User: The target is the PsbP C-terminal domain-containing protein from Nocardioides gansuensis.

Target sequence: MAATAACVVLLGGCTSGGADGPPAGVPGGETATTEADSVAPTSEPNEGTPSVEPADGKLYEMESSRFRLPKKWYVTSGSASGQMAAYALPSLTMTARDWPDLASETEYMAAETLKERQKGGKYRRVEDIELPICSAYQIVGHNRADDEYEIVVGCTARGRQYHYSFATGEGGDEVIRPVMESIFASMEWD

Starting minibinder: MMTKKKKKFFRRLVRKAAKLVIREIKKSSFKDDDEYADAVLSHLDFVTPEMYDDAKEQVLKVIKKQ

In silico complex, binder last:
Amino acid sequence: MAATAACVVLLGGCTSGGADGPPAGVPGGETATTEADSVAPTSEPNEGTPSVEPADGKLYEMESSRFRLPKKWYVTSGSASGQMAAYALPSLTMTARDWPDLASETEYMAAETLKERQKGGKYRRVEDIELPICSAYQIVGHNRADDEYEIVVGCTARGRQYHYSFATGEGGDEVIRPVMESIFASMEWD
Amino acid sequence: MMTKKKKKFFRRLVRKAAKLVIREIKKSSFKDDDEYADAVLSHLDFVTPEMYDDAKEQVLKVIKKQ
């Protein structure tokens, strides 16, 4: 237990590893061209997550994917590579699931998840979220027993099931959505 | 001593984490739900001794809903 002194080593490893300075590309390209896109905006700067920086805390490895948590988040010791839970005080939680599933399709998971969540709260399906591996369902709602706002995202892809839950006991979408987005921005799937 | 809101949060966290642990630890390896719940709790490092009994009650609820 305390022998997790080795884990202390990994603590230090979290330093800005993601800093990344991915180097430069070659500038010589032909930028060229048209500026016709001088569209005021808008859609242009889409380098992935222009509005939210990727989470840069602890890296968590799952069976076929990995992501970073924000700083000051903690993983429960009951977590494993197929499913995990994490939290940040005072009221934030996350769960993730990444395991084999050859039978289910995304739309089936969406329907079953919505039905299950509606047993305990006011939930609705909203616009899907596009992940690199799939078009994932998004279900949002408020859990009655736990008094939490929750976003649930999931899909099946490549013979696997992915399922993510993000929740906050204080505030609502405006609190938890940036957190979810930052974690997804850091996420890679095999 | 914790506020009511903090207790609600930790109970939710216990239930969420317990649902994950019970998929990894087989109920059949234990002689009853009480022993199983203690095993599940041993995987939840955020549970303090002060909260142990309350957390165990939450874990038992999760186990019995199966």

Every effect on binding described here comes from structure prediction, not from laboratory measurement.

What do p.Arg12Tyr and p.Leu13Ile do in the binder's first helix?

Advisor: The modelled interface deteriorates. Arg12 originally forms a salt bridge with target Glu148, and Leu13 packs against target Tyr87. Tyrosine removes the charge and isoleucine branches closer to the backbone. The variant has no reliable placement, so the starting design remains the current lead.

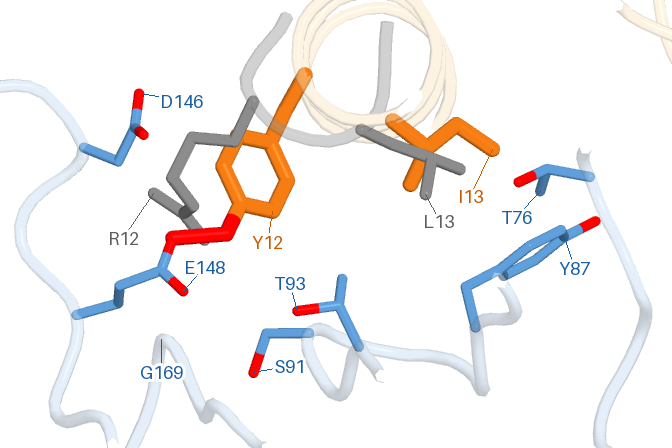
Substitutions p.Arg12Tyr and p.Leu13Ile near target Tyr87 and Glu148, with old side chains gray, new ones orange and target residues blue. Throughout, dashed lines are the polar contacts of just the one model drawn; only those that persist from model to model count as bonds in the text.

User: What about p.Phe9Met with p.Lys16Arg?

Advisor: This pair makes the modelled interface deteriorate, leaving the binder's position uncertain. Phe9 rests on target Tyr87 and Pro90 through Thr93, a patch that flexible methionine may cover less well. Arginine keeps the charge of Lys16 but adds bulk beside target Thr93 and Thr95.

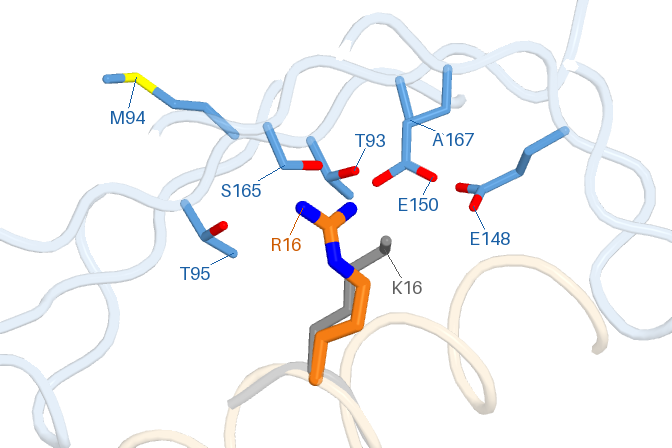
Substitution p.Lys16Arg near target Thr93 and Thr95, overlaid on the earlier pose.

User: And p.Leu20Gln with p.Asp45Lys?

Advisor: The modelled interface deteriorates, with no dependable docking. Leu20 lies against target Gln83, Met84 and Ala85, while loop residue Asp45 hydrogen-bonds through its backbone to target Ser77. Either the added polarity or the charge reversal could be responsible.

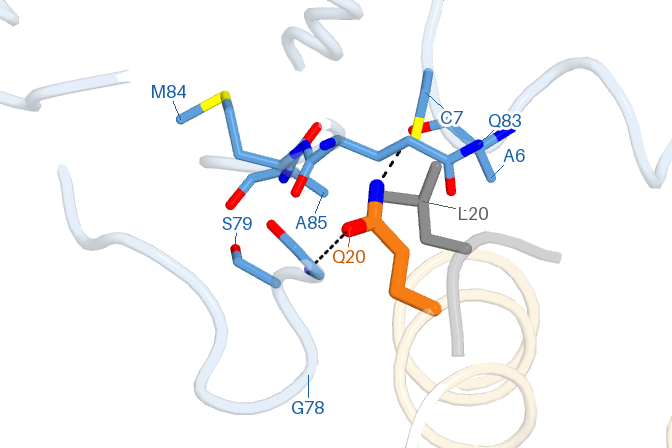
Substitution p.Leu20Gln beside target Gln83, Met84 and Ala85.

User: How do p.Phe9Leu, p.Arg12Lys, p.His43Phe and p.Asp45Lys fare together?

Advisor: They cause the modelled interface to deteriorate. The ring at position 9 goes, the charged side chain facing target Glu148 shortens, and both residues whose backbones bond to target Ser77 change. No trustworthy pose emerges to separate these effects.

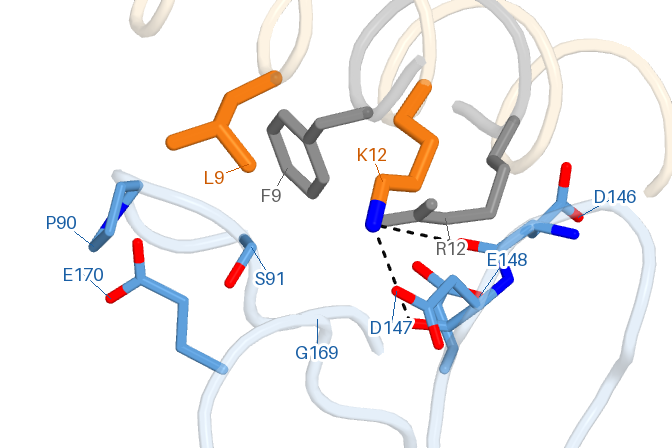
Substitutions p.Phe9Leu and p.Arg12Lys near target Pro90, Ser91 and Glu148.

User: What happens with p.Phe9Ile and p.Leu13Met?

Advisor: The modelled interface deteriorates and the binder finds no clear seat. Both original residues pack on target Tyr87. Their replacements are also hydrophobic, which suggests that shape matters here too.

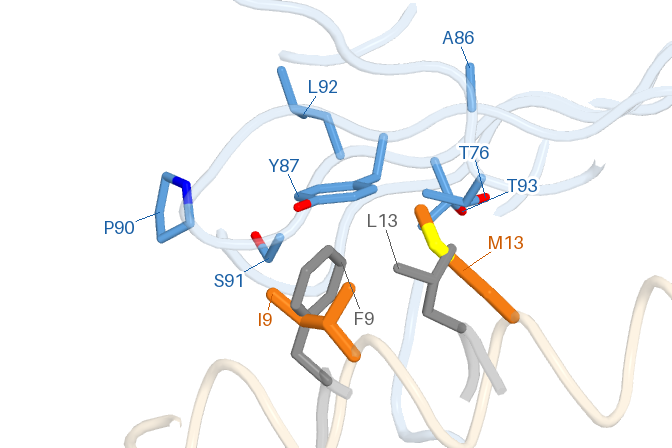
Substitutions p.Phe9Ile and p.Leu13Met around target Tyr87.

User: And p.Phe9Ala, p.Arg15Ala and p.Arg23Val?

Advisor: With these, the modelled interface deteriorates. The smaller side chains give up the ring against target Tyr87, the salt bridge from Arg15 to target Asp146, and probably the reach from position 23 to target Trp99. The docking becomes uncertain.

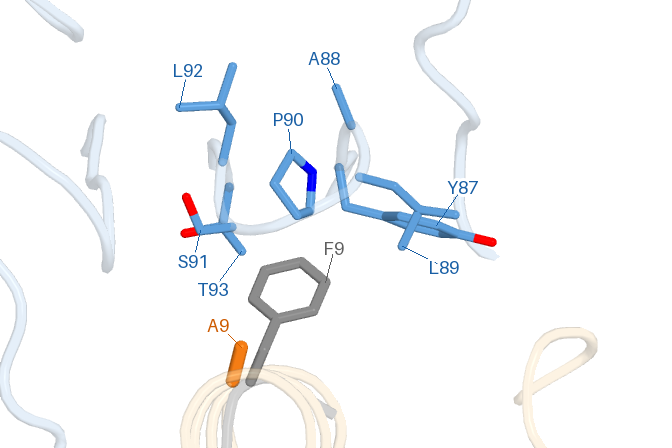
Substitution p.Phe9Ala near target Tyr87 through Thr93, overlaid on the earlier pose.

User: What comes of p.Arg12Met, p.Leu20Asn, p.Arg23Lys and p.Leu44Val?

Advisor: The modelled interface holds about level, so the current lead stays. Met12 touches target Asp146 and Glu148 without the salt bridge. Asn20 trades wider packing for contact and a backbone hydrogen bond with target Gln83. Lys23 still meets target Trp99, though near the like charge of target Arg97, and Val44 makes no lasting contact.

The binder shifts, losing both backbone bonds to target Ser77, while Lys5 gains a salt bridge to target Glu170 and Glu24 meets target Ser81. Gains and losses may cancel.

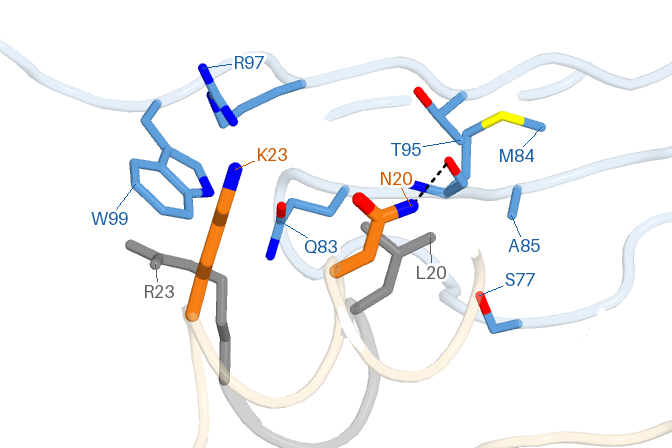
Substitutions p.Leu20Asn and p.Arg23Lys near target Gln83, Arg97 and Trp99.

User: What about p.Phe9Ile, p.Lys19Pro, p.Leu20Asn and p.Glu24Tyr?

Advisor: The modelled interface deteriorates, and no convincing pose remains. Lys19 and Glu24 only graze the target, but proline can disrupt the first helix. Since Asn20 is tolerated in the previous variant, that disruption and the loss of Phe9 are likelier causes.

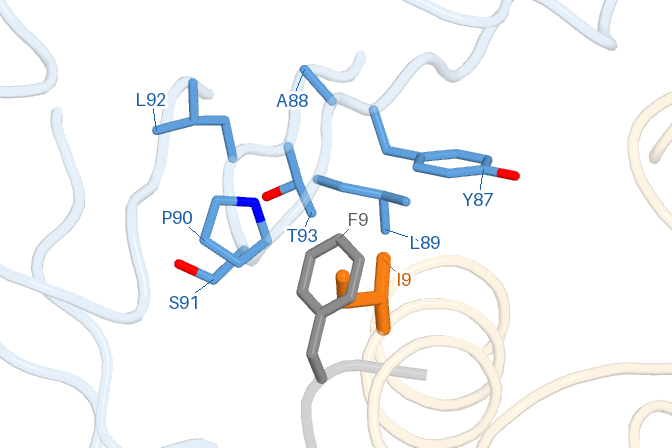
Substitution p.Phe9Ile beside target Tyr87 and Pro90.

User: And p.Phe9Ile with p.Arg23Gln, p.Leu44Phe and p.Phe46Glu?

Advisor: Here the modelled interface deteriorates, without a settled placement. Loop residue Phe46 packs on target Thr76 and Tyr87, so this variant removes two rings from around that tyrosine and introduces a charge. A new phenylalanine at the peripheral position 44 apparently cannot compensate.

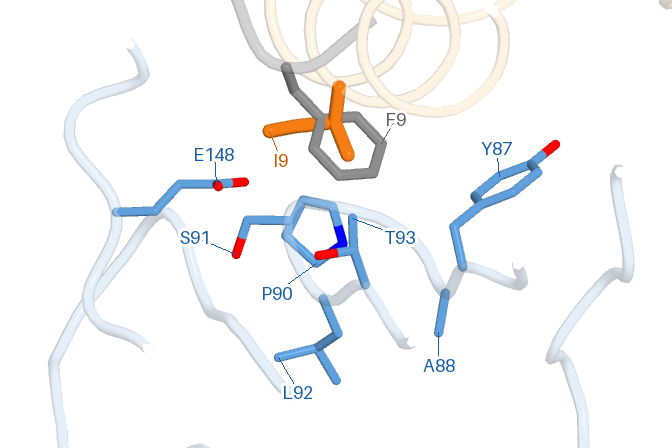
Substitution p.Phe9Ile near target Tyr87, Ser91 and Leu92.

User: What do p.Glu24Asp and p.His43Gln do?

Advisor: The modelled interface improves, and this variant becomes the current lead. Glu24 grazes target Ala80, and the shorter Asp24 lightly touches target Ser79 through Ser81. At the second helix, His43's backbone bond to target Ser77 gives way to Gln43 brushing target Thr76. These faint contacts do not explain the gain.

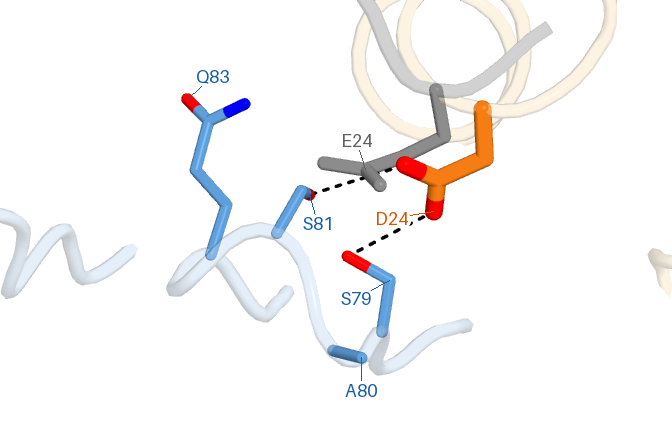
Substitution p.Glu24Asp beside target Ser79, Ala80 and Ser81.

User: How about p.Phe9Val, p.Arg12Asn, p.Leu13Tyr and p.Arg23Phe?

Advisor: The modelled interface deteriorates sharply, leaving no credible pose. In the current lead, Phe9 also reaches target Leu89, and Arg12 bonds to the backbone of target Ser91 as well as bridging to target Glu148. Shrinking both while enlarging Leu13 may spoil the fit around target Tyr87, though no substitution is isolated.

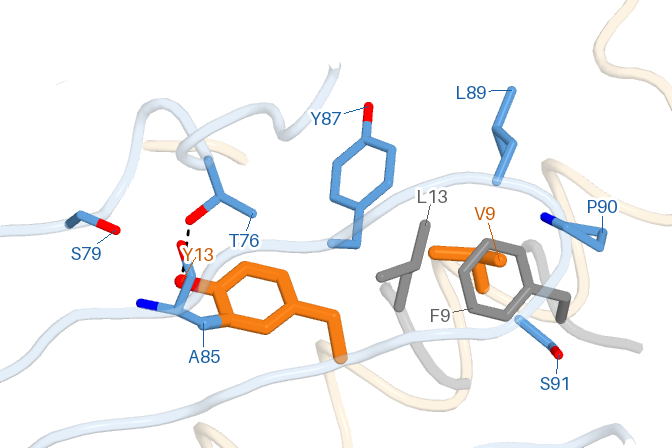
Substitutions p.Phe9Val and p.Leu13Tyr near target Thr76, Tyr87 and Pro90.

User: And p.Leu20Tyr with p.Asp24Gln?

Advisor: The modelled interface deteriorates by a wide margin, and the placement is unresolved. Asp24 has only glancing contacts, so a plausible cause is that tyrosine is too bulky for Leu20's spot on target Gln83 through Ala85.

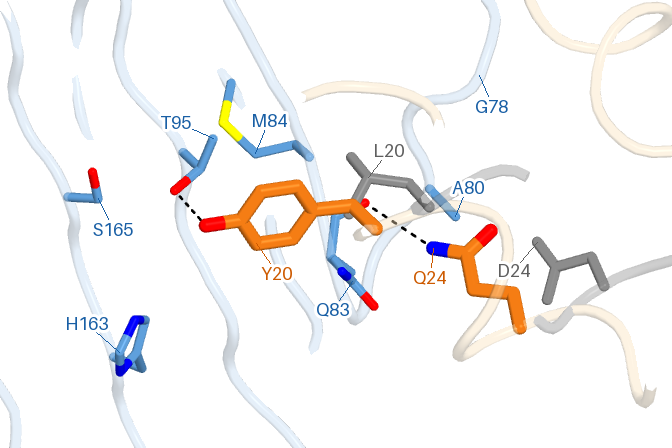
Substitutions p.Leu20Tyr and p.Asp24Gln near target Ala80, Gln83 and Met84.

User: What follows from p.Phe9Tyr, p.Arg15Asn and p.Lys16Leu?

Advisor: The modelled interface deteriorates severely, with no reliable docking. Two salt bridges become impossible: Arg15 to target Asp146 and, in the current lead, Lys16 to target Glu148. Those losses could suffice, so the extra hydroxyl at position 9 cannot be judged alone.

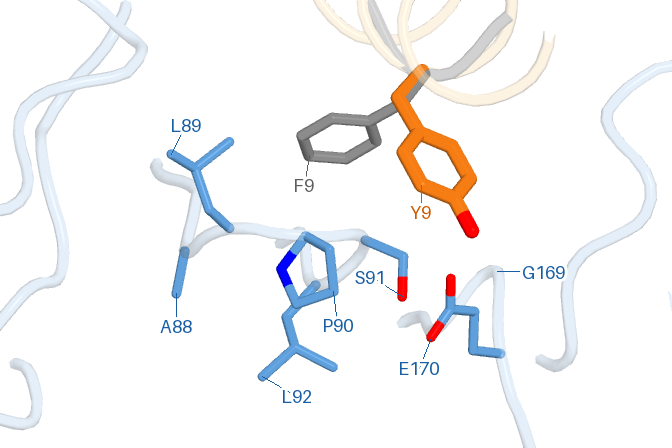
Substitution p.Phe9Tyr near target Leu89 through Leu92, overlaid on the earlier pose.

User: What about p.Ala17Val and p.Asp45Asn?

Advisor: The modelled interface improves, and both carry forward. Ala17 scarcely reaches target Thr76, whereas valine's extra methyl groups pack against it. Asp45 has no stable contact in the outgoing lead, but neutral Asn45 packs on target Thr76 and Ser77 and hydrogen-bonds with Ser77. Either or both may help.

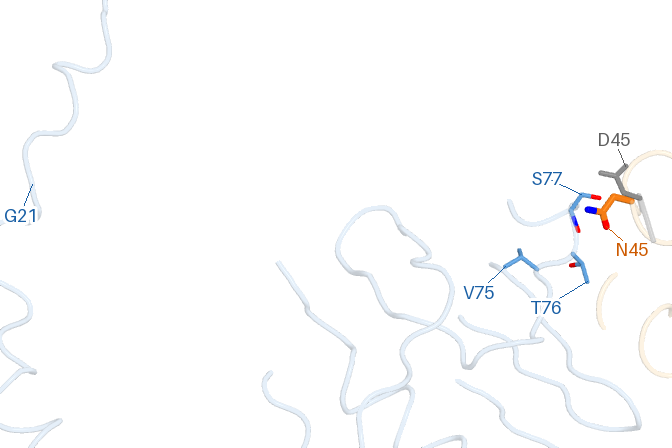
Substitution p.Asp45Asn beside target Thr76 and Ser77.

User: And p.Leu20Ile with p.Gln66Leu?

Advisor: The modelled interface is essentially unchanged, and neither is kept from this variant. Leu20 now touches target Gln83 and Met84, and isoleucine adds target Ala85 without evident benefit. Position 66 makes no lasting contact either way.

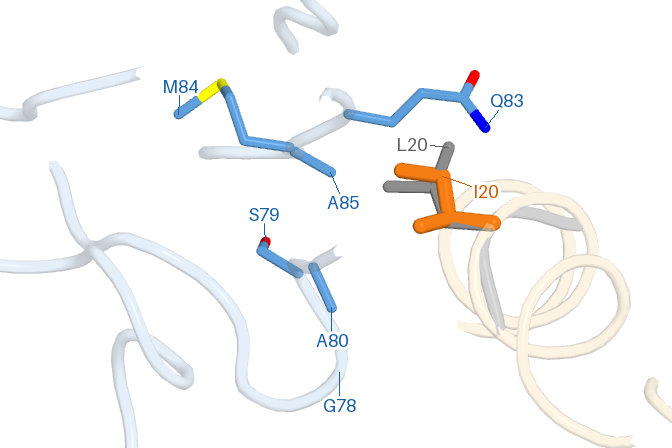
Substitution p.Leu20Ile near target Gln83 through Ala85, with the old binder overlaid on the new pose.

User: What if p.Leu20Ile comes with p.Lys6Gln, p.Arg23Tyr and p.Thr48Lys?

Advisor: The modelled interface improves, giving a new current lead. Ile20 extends its packing to target Ala85 and Thr95. Tyr23 keeps Arg23's contact with target Trp99 without placing a positive charge near target Arg97, which plausibly helps. Lys48 newly touches target Ala24, while position 6 stays out of contact. The binder shifts, and Gln43 loses a backbone bond to target Gly78. No single substitution can take the credit.

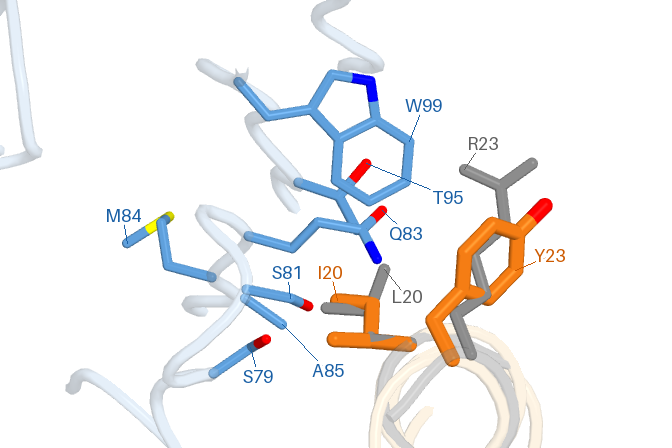
Substitutions p.Leu20Ile and p.Arg23Tyr near target Met84, Thr95 and Trp99, with the old binder overlaid on the new pose.

User: How do p.Arg12Ser, p.Val40Ile and p.Glu57Lys fare?

Advisor: The modelled interface improves, and all three join the current lead. Ser12 gives up arginine's salt bridge but hydrogen-bonds to target Asp146 and Glu148, so a small hydroxyl seems to suit this acidic patch. As the binder shifts, Lys8 meets target Asp147 and Phe9 leaves target Thr93. Positions 40 and 57, in the second and third helices, have no steady target contact but could act indirectly.

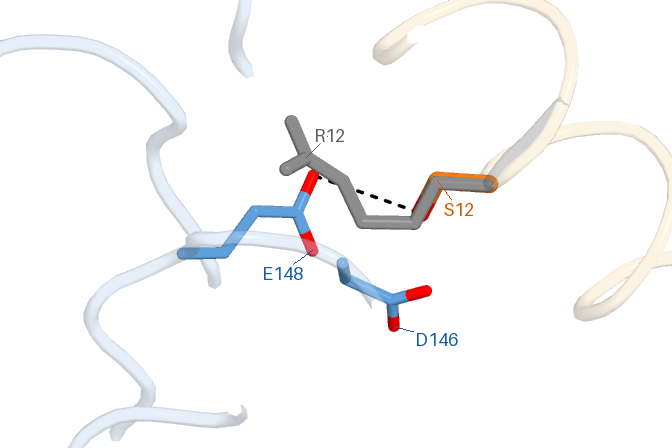
Substitution p.Arg12Ser beside target Asp146 and Glu148, with the old binder overlaid on the new pose.

User: And p.Leu13Tyr with p.Lys16Asn?

Advisor: The modelled interface deteriorates sharply, so the current lead stands. Tyr13 keeps leucine's packing on target Thr76 and Tyr87, extends it, and hydrogen-bonds to target Thr76, Ala85 and Ala86. But Asn16 loses the salt bridge to target Glu148 and only skims target Thr93. The lost charge pair, or the accompanying shift of the binder, may outweigh the new contacts.

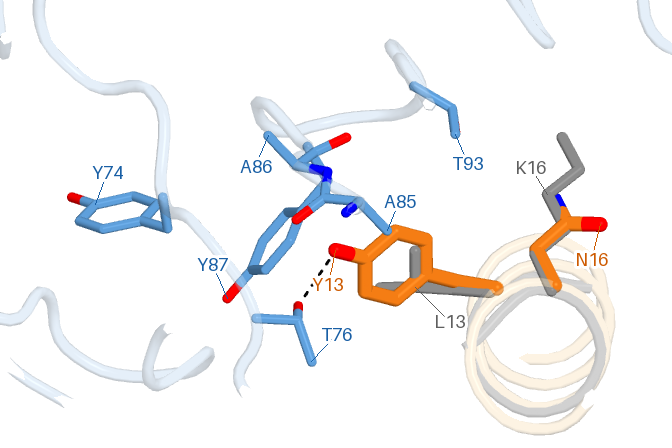
Substitutions p.Leu13Tyr and p.Lys16Asn near target Thr76, Tyr87 and Thr93, with the old binder overlaid on the new pose.

User: Which design is best overall, and what does this target want?

Advisor: The best is the current lead, whose modelled interface is confidently placed and far better than the starting one.

Its sequence: MMTKKQKKFFRSLVRKVAKIVIYDIKKSSFKDDDEYADAILSQLNFVKPEMYDDAKKQVLKVIKKQ

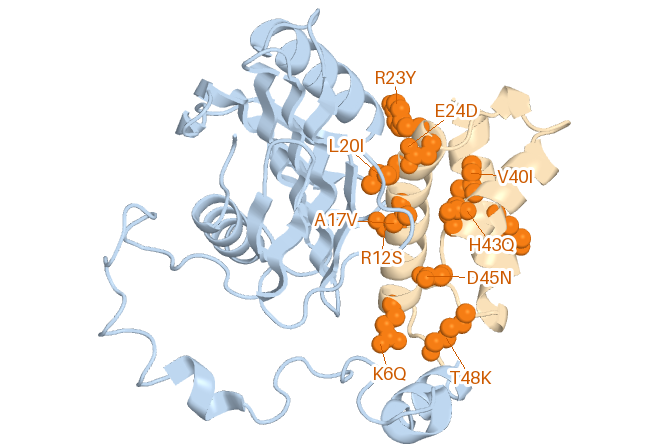
The final complex, with the target pale blue, the binder pale orange and side chains that differ from the start as orange spheres.

The predictions favor a first helix with a hydrophobic face: Phe9 on target Tyr87 and Leu89 through Leu92, Leu13 on target Thr76 and Tyr87, Val17 on target Thr76, and a medium-sized Ile20 on target Gln83 through Ala85 and Thr95. Tyr23 offers target Trp99 an uncharged ring, and loop residue Phe46 also covers target Thr76. Asn45 is retained, though its contacts do not persist.

They also favor positive side chains facing the target's acidic patch, with Lys8 pairing with Asp147, Arg15 with Asp146 and Lys16 with Glu148. Position 12 can be a small hydrogen-bond donor.

The predictions argue against replacing Phe9, Leu13, Arg15 or Lys16, or placing tyrosine at position 20 or proline within the first helix. Each caution rests on variants with several substitutions, so the individual effects remain inferences.